# Designing a minibinder against a Desulfoscipio nuclease-like protein

A tryptophan, set on a strand among other aromatic residues, is the most distinctive residue of this site. The target is the Phage-Barnase-EndoU-ColicinE5/D-RelE like nuclease 3 domain-containing protein of Desulfoscipio geothermicus, possibly just one domain of it. All structures and binding effects here are computed, not observed.

Target sequence: MATSETISINGHSVDVLMEARRYPGTIFKWGYWKFSDEPDNCYRSLGDPYSGRGAAKQIRHDVERQVRQTLHNPTLFARKSLIGAIVQYEGSKYMVKALDSMYLVMAVDINNGSIKSLPVSKLHVALQEKLLK

The starting binder, 82 residues long: MYKVSEEEVLEFLQRELGLSEERARKIWRKIERFFREIPPPLSNSIEHIIRRFNFMIKQNVPLSDEQTRKLVAFIERQLARQ

Here is the predicted structure of the unmutated complex.
Amino acid sequence: MATSETISINGHSVDVLMEARRYPGTIFKWGYWKFSDEPDNCYRSLGDPYSGRGAAKQIRHDVERQVRQTLHNPTLFARKSLIGAIVQYEGSKYMVKALDSMYLVMAVDINNGSIKSLPVSKLHVALQEKLLK
Amino acid sequence: MYKVSEEEVLEFLQRELGLSEERARKIWRKIERFFREIPPPLSNSIEHIIRRFNFMIKQNVPLSDEQTRKLVAFIERQLARQ
């Protein structure tokens, strides 16, 4: 079961998506977020699922933390402006297709079509982003 | 949105994992449900889909560790060609 809600953090509208799955003995919840004005390929995953009472509250807390970090450091983390950019990572060129988490983007190797999650902190993206303006 | 082929998955489960048709169809229903219920925005992340799939298989499907690794790798290959 998936639910979506919109919350305000530091004056920014943020969509939070929660997906719950019942497994034997436990319900697990996965959390995702994007700014409300971003397209759906900008959802950032919180990663591993949450379980137990208060999982939804924990998801909202971690979303707030990640949003504040992203707003404070707009070029250090995954962001909409990276979508469609050609980036270099470990000697290869990739096209960014989606955000994956606050730290990762999903990108396609332009030479062989391989799809990978790439760490934003290790991309050579600033020059390519400016050139694609 | 990523999709997996019923025919190819059932063939893999029976031929490569050695499962009976009855077991293969029970497992297929869980696999089909998994992909049907993934929210569309999340289908853009193969890494997350595969981690979620592996988690679902380990929680719900009585396979050996080796069978699980083979199934997860097969699904990953199916997703990568899309």

Each design makes substitutions in the baseline, the best binder so far. The first baseline is the starting binder, which has no reliably predicted position on the target.

## 1. S45A and R52N

The predicted annotation for S45A with R52N is affinity-reducing. The binder loses a loop hydroxyl and a positive charge in its third helix. Neither version docks convincingly, so contacts cannot explain the result, and the baseline stays.

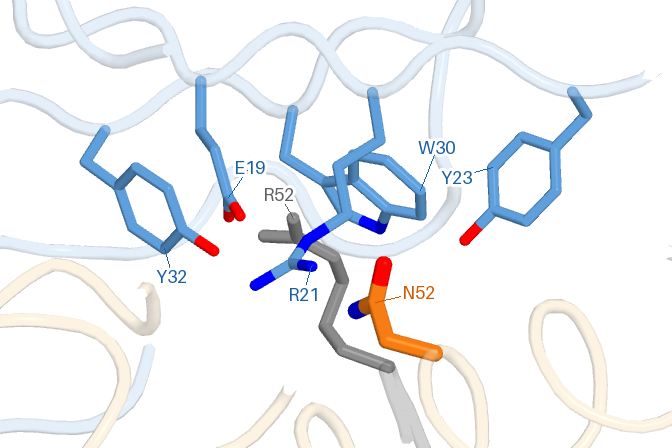
R52N near target E19, R21, W30 and Y32, with the old side chain gray, the new one orange and target residues blue. In every panel, a dashed line is a polar contact in that particular model; the description keeps to bonds found in a majority of the models.

## 2. R52V

Following R52V, the target is expected to be bound worse than by the baseline. A small, branched hydrophobe replaces the arginine, but placement remains too uncertain to supply a reason. The substitution is dropped.

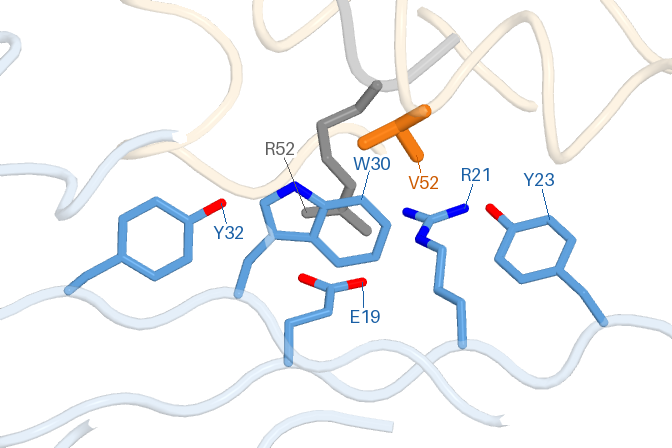
R52V beside target E19, R21, W30 and Y32.

## 3. M1E, Q59K and N60M

If M1E, Q59K and N60M are introduced, the computed verdict for binding is improvement. The binder now settles on the target. In its third helix, K59 lies against target Y23 and F28, and M60 against target Y23 and P24, while binder E1 makes no lasting contact. Long, flexible side chains plausibly suit these rings, though no single substitution can be credited. All three enter the baseline.

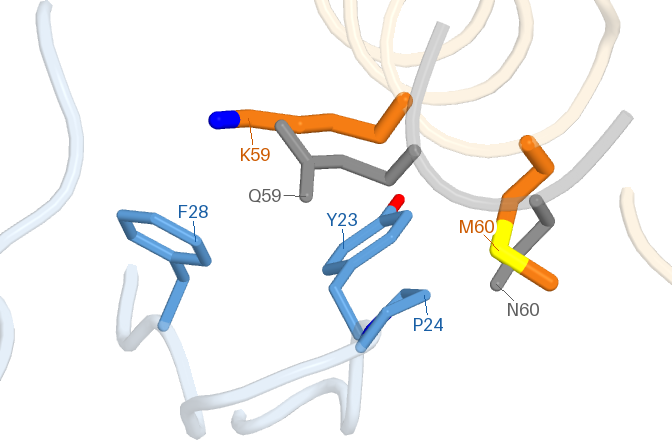
Q59K and N60M with target Y23, P24 and F28.

## 4. F55V

The computed result for F55V is much weaker binding. In the baseline, this third-helix phenylalanine nestles among target Y23, F28, W30 and P49. With valine, the binder has no dependable placement, probably because the short side chain cannot fill that aromatic patch. F55 stays.

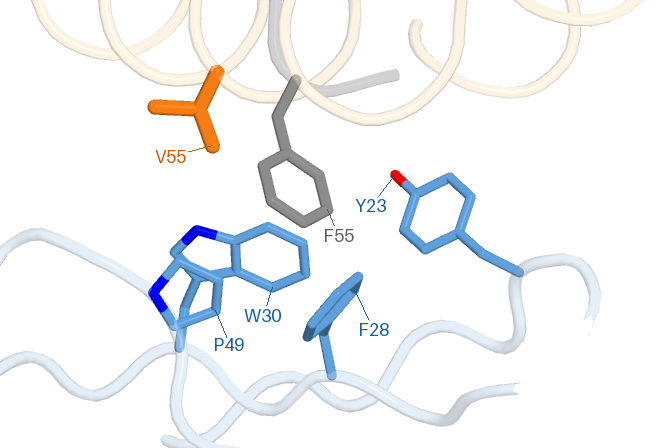
F55V among target Y23, F28, W30 and P49.

## 5. H48Q

With H48Q, predicted binding improves. The third-helix histidine touches target Y32, S45 and D100, hydrogen-bonding to both the side chain and backbone of D100. Glutamine keeps only the contact with target S45, while the binder's own S45 gains a hydrogen bond to target D100. That exchange does not clearly explain the gain. Q48 is carried forward.

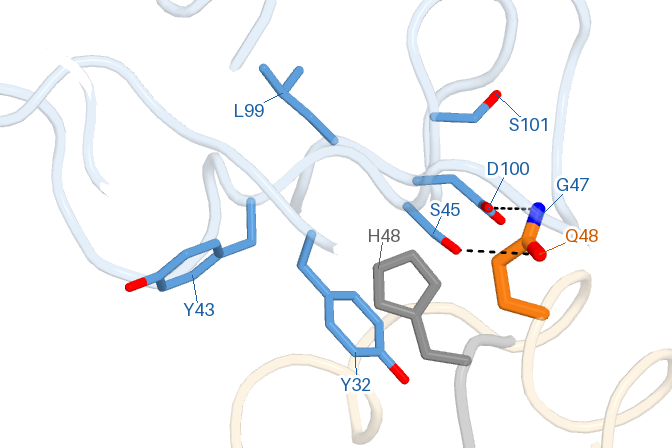
H48Q with target Y32, S45 and D100.

## 6. S45E

S45E is a large predicted loss for binding. The binder's loop serine hydrogen-bonds to target D100, whereas glutamate leaves the docking unresolved. Repulsion between the two carboxylates is a likely cause. The baseline is unchanged.

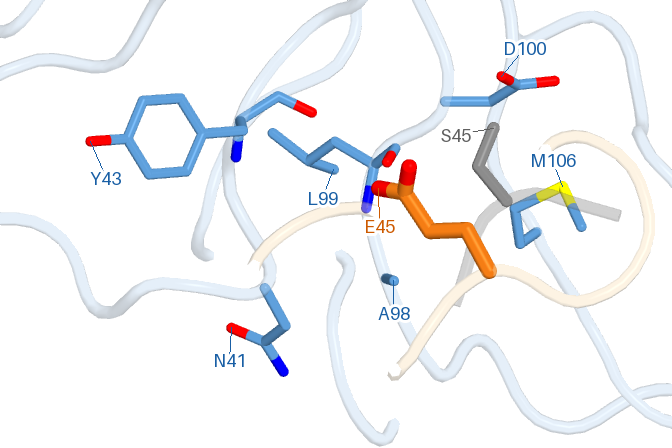
S45E near target A98, L99, D100 and M106.

## 7. S45N and A80G

The modelled annotation for S45N with A80G is strongly affinity-enhancing. Where serine bonds to target D100, asparagine rests against target A98 and M106 and hydrogen-bonds to the backbone of L99. In the binder's fourth helix, A80 grazes target S114 and I115, and G80 grazes only I115.

The binder also shifts. Its P39, L42 and Q48 meet target A2, L17 and Y32 respectively, while its R51 gives up a salt bridge to target D48. The new contacts suggest that asparagine matters more, but this pairing cannot prove it. Both substitutions join the baseline.

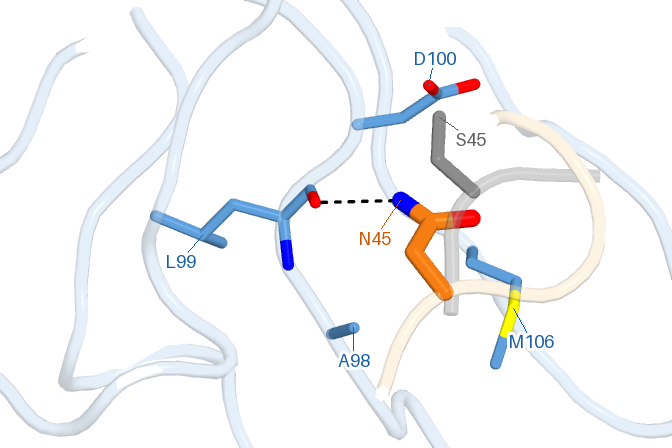
S45N with target A98, L99, D100 and M106.

## 8. R52P

Following R52P, the target is predicted to be bound far worse than by the baseline. Binder R52 forms a salt bridge with target E19, hydrogen-bonds to Y32 and leans on W30, although it sits near the like-charged R21. Proline can make neither polar interaction and may strain the helix, and no clear binding position emerges. The baseline stands.

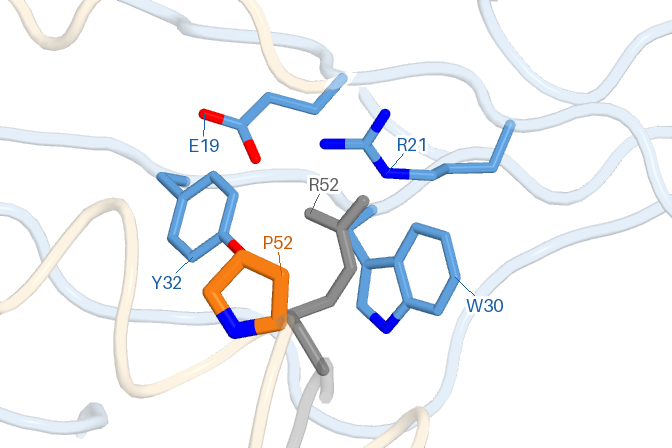
R52P with target E19, R21, W30 and Y32.

## 9. Q48T and R52W

If Q48T and R52W are introduced, the predicted verdict is severe impairment. Binder Q48 now hydrogen-bonds to the backbone of target Y43 and D100, a span probably too long for threonine. Tryptophan also removes the charge that pairs with target E19. Either could account for the loss of reliable docking, and neither is kept.

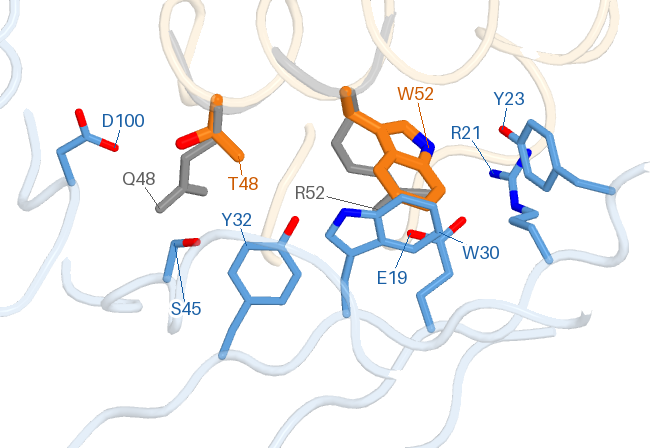
R52W and Q48T, laid onto the earlier design's pose, near target E19, W30, Y32 and D100.

## 10. N44L

For N44L, the computation gives weaker binding. The loop asparagine touches target N41, and leucine touches both D40 and N41, placing a hydrophobe against polar residues, which may be the cost. Binder Q48 also trades its hydrogen bond to the target Y43 backbone for one to the D100 side chain. The baseline holds.

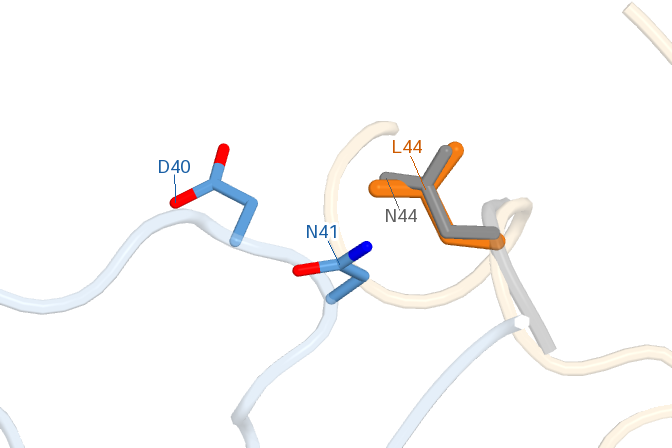
N44L beside target D40 and N41.

## 11. F34L, N44H and N45H

With F34L, N44H and N45H, modelled binding suffers badly. In the baseline, F34 in the binder's second helix brushes target R21, N44 touches target N41, and N45 bonds to the target L99 backbone. The variant finds no trustworthy position. Histidine may fit poorly at 45, but the effects cannot be separated, and all three are discarded.

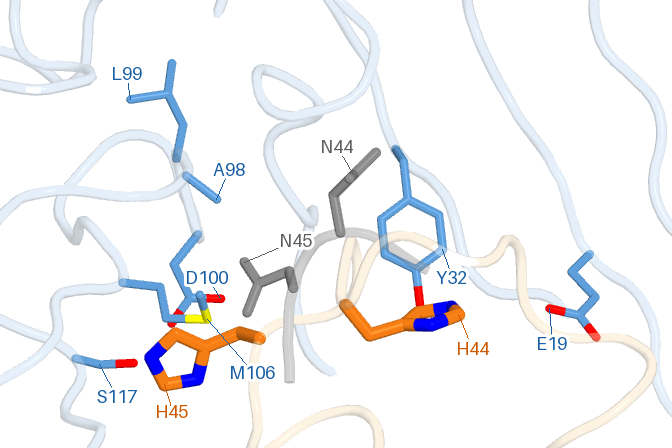
N44H and N45H, laid onto the earlier design's pose, near target Y32, A98, L99 and M106.

## 12. I46V, R51L and G80Q

Together, I46V, R51L and G80Q are a large computed loss for binding. In the baseline, binder I46 sits against target I115, G80 skims it, and R51 forms a salt bridge with target D100. None of the replacements holds a steady contact, and binder N45 and Q48 lose hydrogen bonds to the target backbone. The missing charge pair and shorter hydrophobe may both contribute. None is retained.

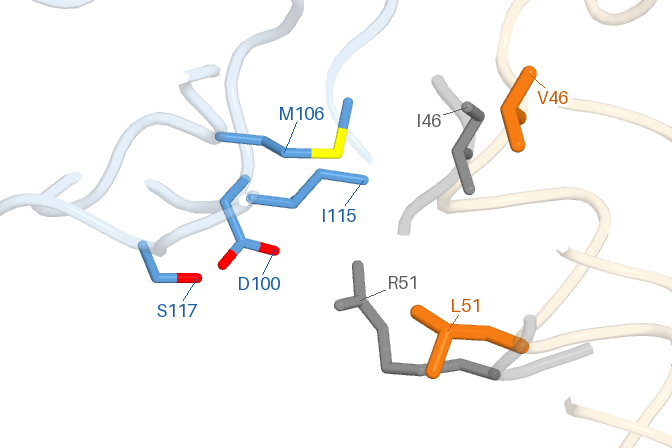
I46V and R51L with target D100, M106, I115 and S117.

## 13. N54K

The predicted annotation for N54K is affinity-enhancing. Neither residue at this third-helix position consistently touches the target. Elsewhere, binder F34 settles against target R21 as binder E37 loses its salt bridge to it. Lysine may favor the helix, but the contacts offer no direct explanation. K54 enters the baseline.

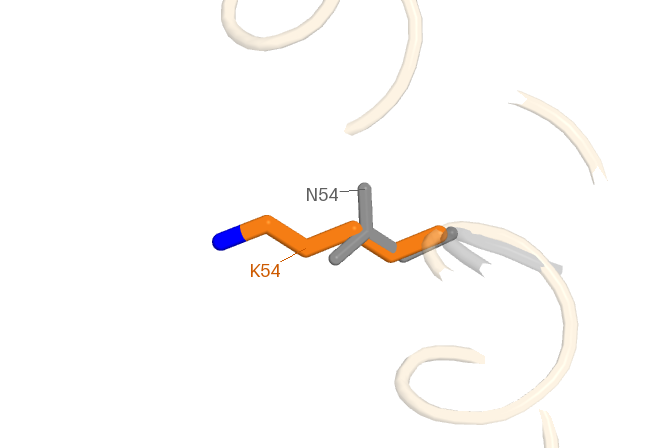
N54K, with no target residue close enough to be drawn.

## 14. N45S

Following N45S, the target is expected to be bound much worse than by the baseline. Serine hydrogen-bonds to target D100 but gives up asparagine's links to the L99 backbone and M106. The binder shifts, and its F34 and P39 leave target R21 and A2, although some new contacts form. This reversal isolates position 45 and suggests that asparagine helps seat the loop. N45 stays.

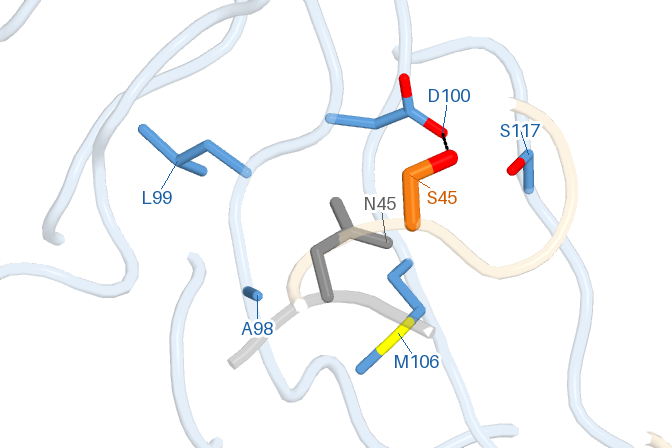
N45S with target A98, L99, D100 and M106.

## 15. I38D

If I38D is introduced, the computed verdict is heavy impairment. The loop isoleucine only grazes target R21. Aspartate forms a salt bridge with it, but also approaches the negative target E19, and binder F34, P39 and P41 lose contacts with target R21, A2 and D40 respectively. These costs apparently outweigh the new bridge. The baseline is retained.

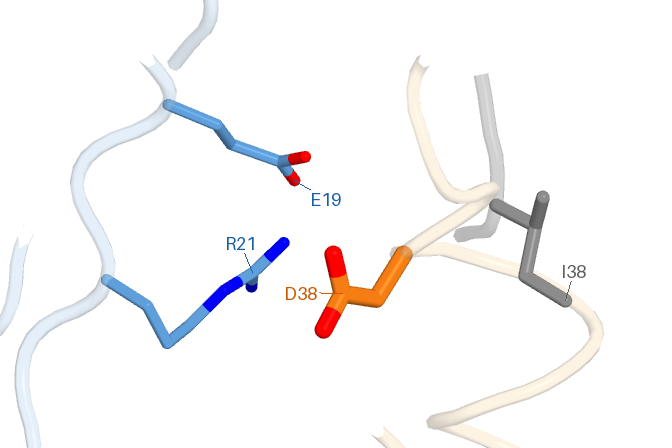
I38D by target E19 and R21, with the old binder laid onto the new pose.

## 16. I38D, N44L and R52P

The computed result for I38D, N44L and R52P together is tighter binding, although each alone is a predicted loss. Binder D38 now pairs with target R21 through both a salt bridge and a backbone hydrogen bond, and bonds to the backbone of target M1. Its clash of charge with target E19 is no longer seen.

Binder L44 lies against target L17 and Y32, a more hydrophobic setting than in design 10. P52 keeps contact with target W30 while shedding arginine's polar bonds and its closeness to R21. Binder P41 moves onto target A2 and E19 in place of P39. The substitutions seem to work by rearranging the loop together, and all three become part of the baseline.

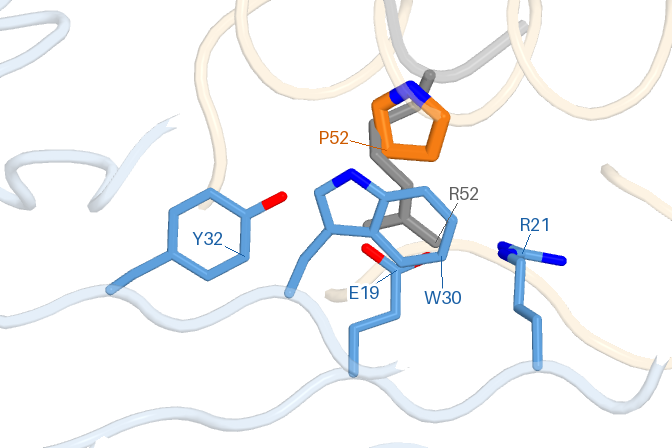
R52P in the triple variant, with target E19, R21, W30 and Y32.

## 17. F34Y and Q48N

With F34Y and Q48N, predicted binding suffers greatly. Tyrosine touches target R21 just as phenylalanine does. Asparagine still meets target Y32 but, being shorter, apparently cannot make glutamine's bonds to the Y43 and D100 backbone. Binder D38, S43 and R51 also lose contacts. Position 48 is the likelier cause, though it is not isolated, and both substitutions are dropped.

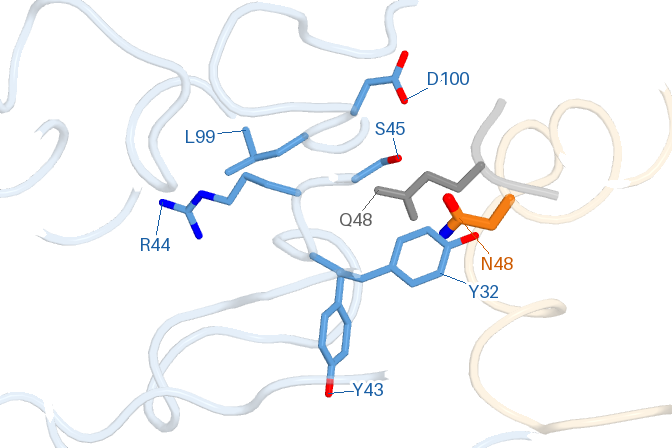
Q48N with target Y32, Y43 and D100.

## 18. Q48Y and E76Y

Q48Y with E76Y is a large modelled loss for binding. Tyrosine replaces both the backbone-bonding glutamine and a fourth-helix glutamate that lightly touches target I115. The variant cannot be placed with confidence. Crowding at 48 is plausible, but position 76 may contribute. The baseline stays.

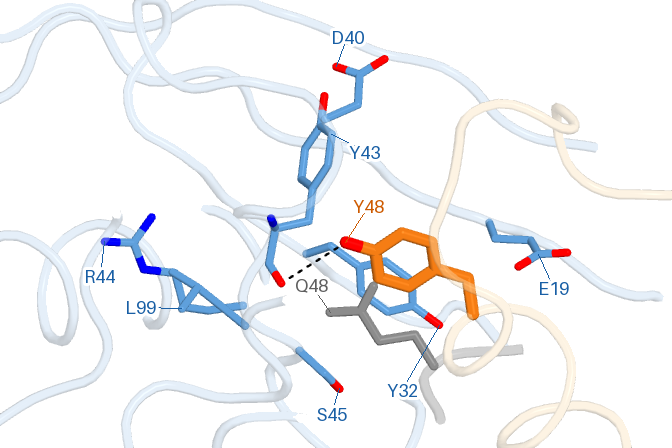
Q48Y near target Y32, D40, Y43 and S45.

## What the target wants from a binder

Design 16 is the best overall, with a confidently modelled interface and far better predicted binding than the start.

Final sequence: EYKVSEEEVLEFLQRELGLSEERARKIWRKIERFFREDPPPLSLNIEQIIRPFKFMIKKMVPLSDEQTRKLVAFIERQLGRQ

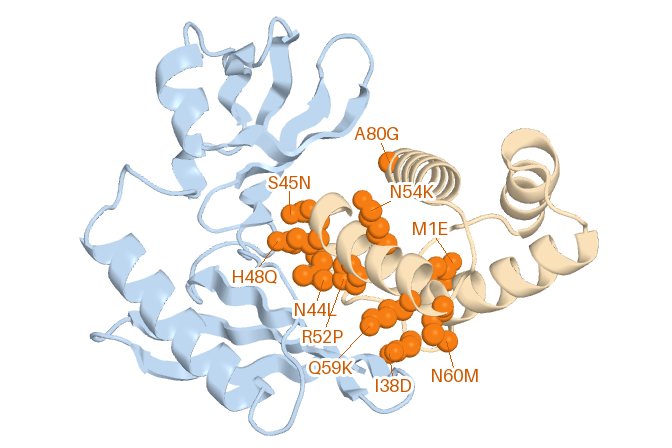
The final complex, with the target pale blue, the binder pale orange and side chains that differ from the start as orange spheres.

The predictions favor an interface carried by the binder's third helix and the loop before it. Binder F55 supplies a large ring for target Y23, F28, W30 and P49, with the long side chains of M56, K59 and M60 alongside. Amides of the appropriate length reach the target backbone: N45 to L99, and Q48 to Y43 and D100. Binder R51 offers a positive charge to target D100 and I46 a hydrophobe to target I115, though neither is tested alone.

Binder D38, L44 and P52, facing target R21, L17 and W30 respectively, are favored as a set and disfavored singly. The predictions also argue against shrinking F55 and against serine or an acid in place of N45. Threonine, asparagine and tyrosine at 48 all fare poorly, though each is tried only alongside another substitution.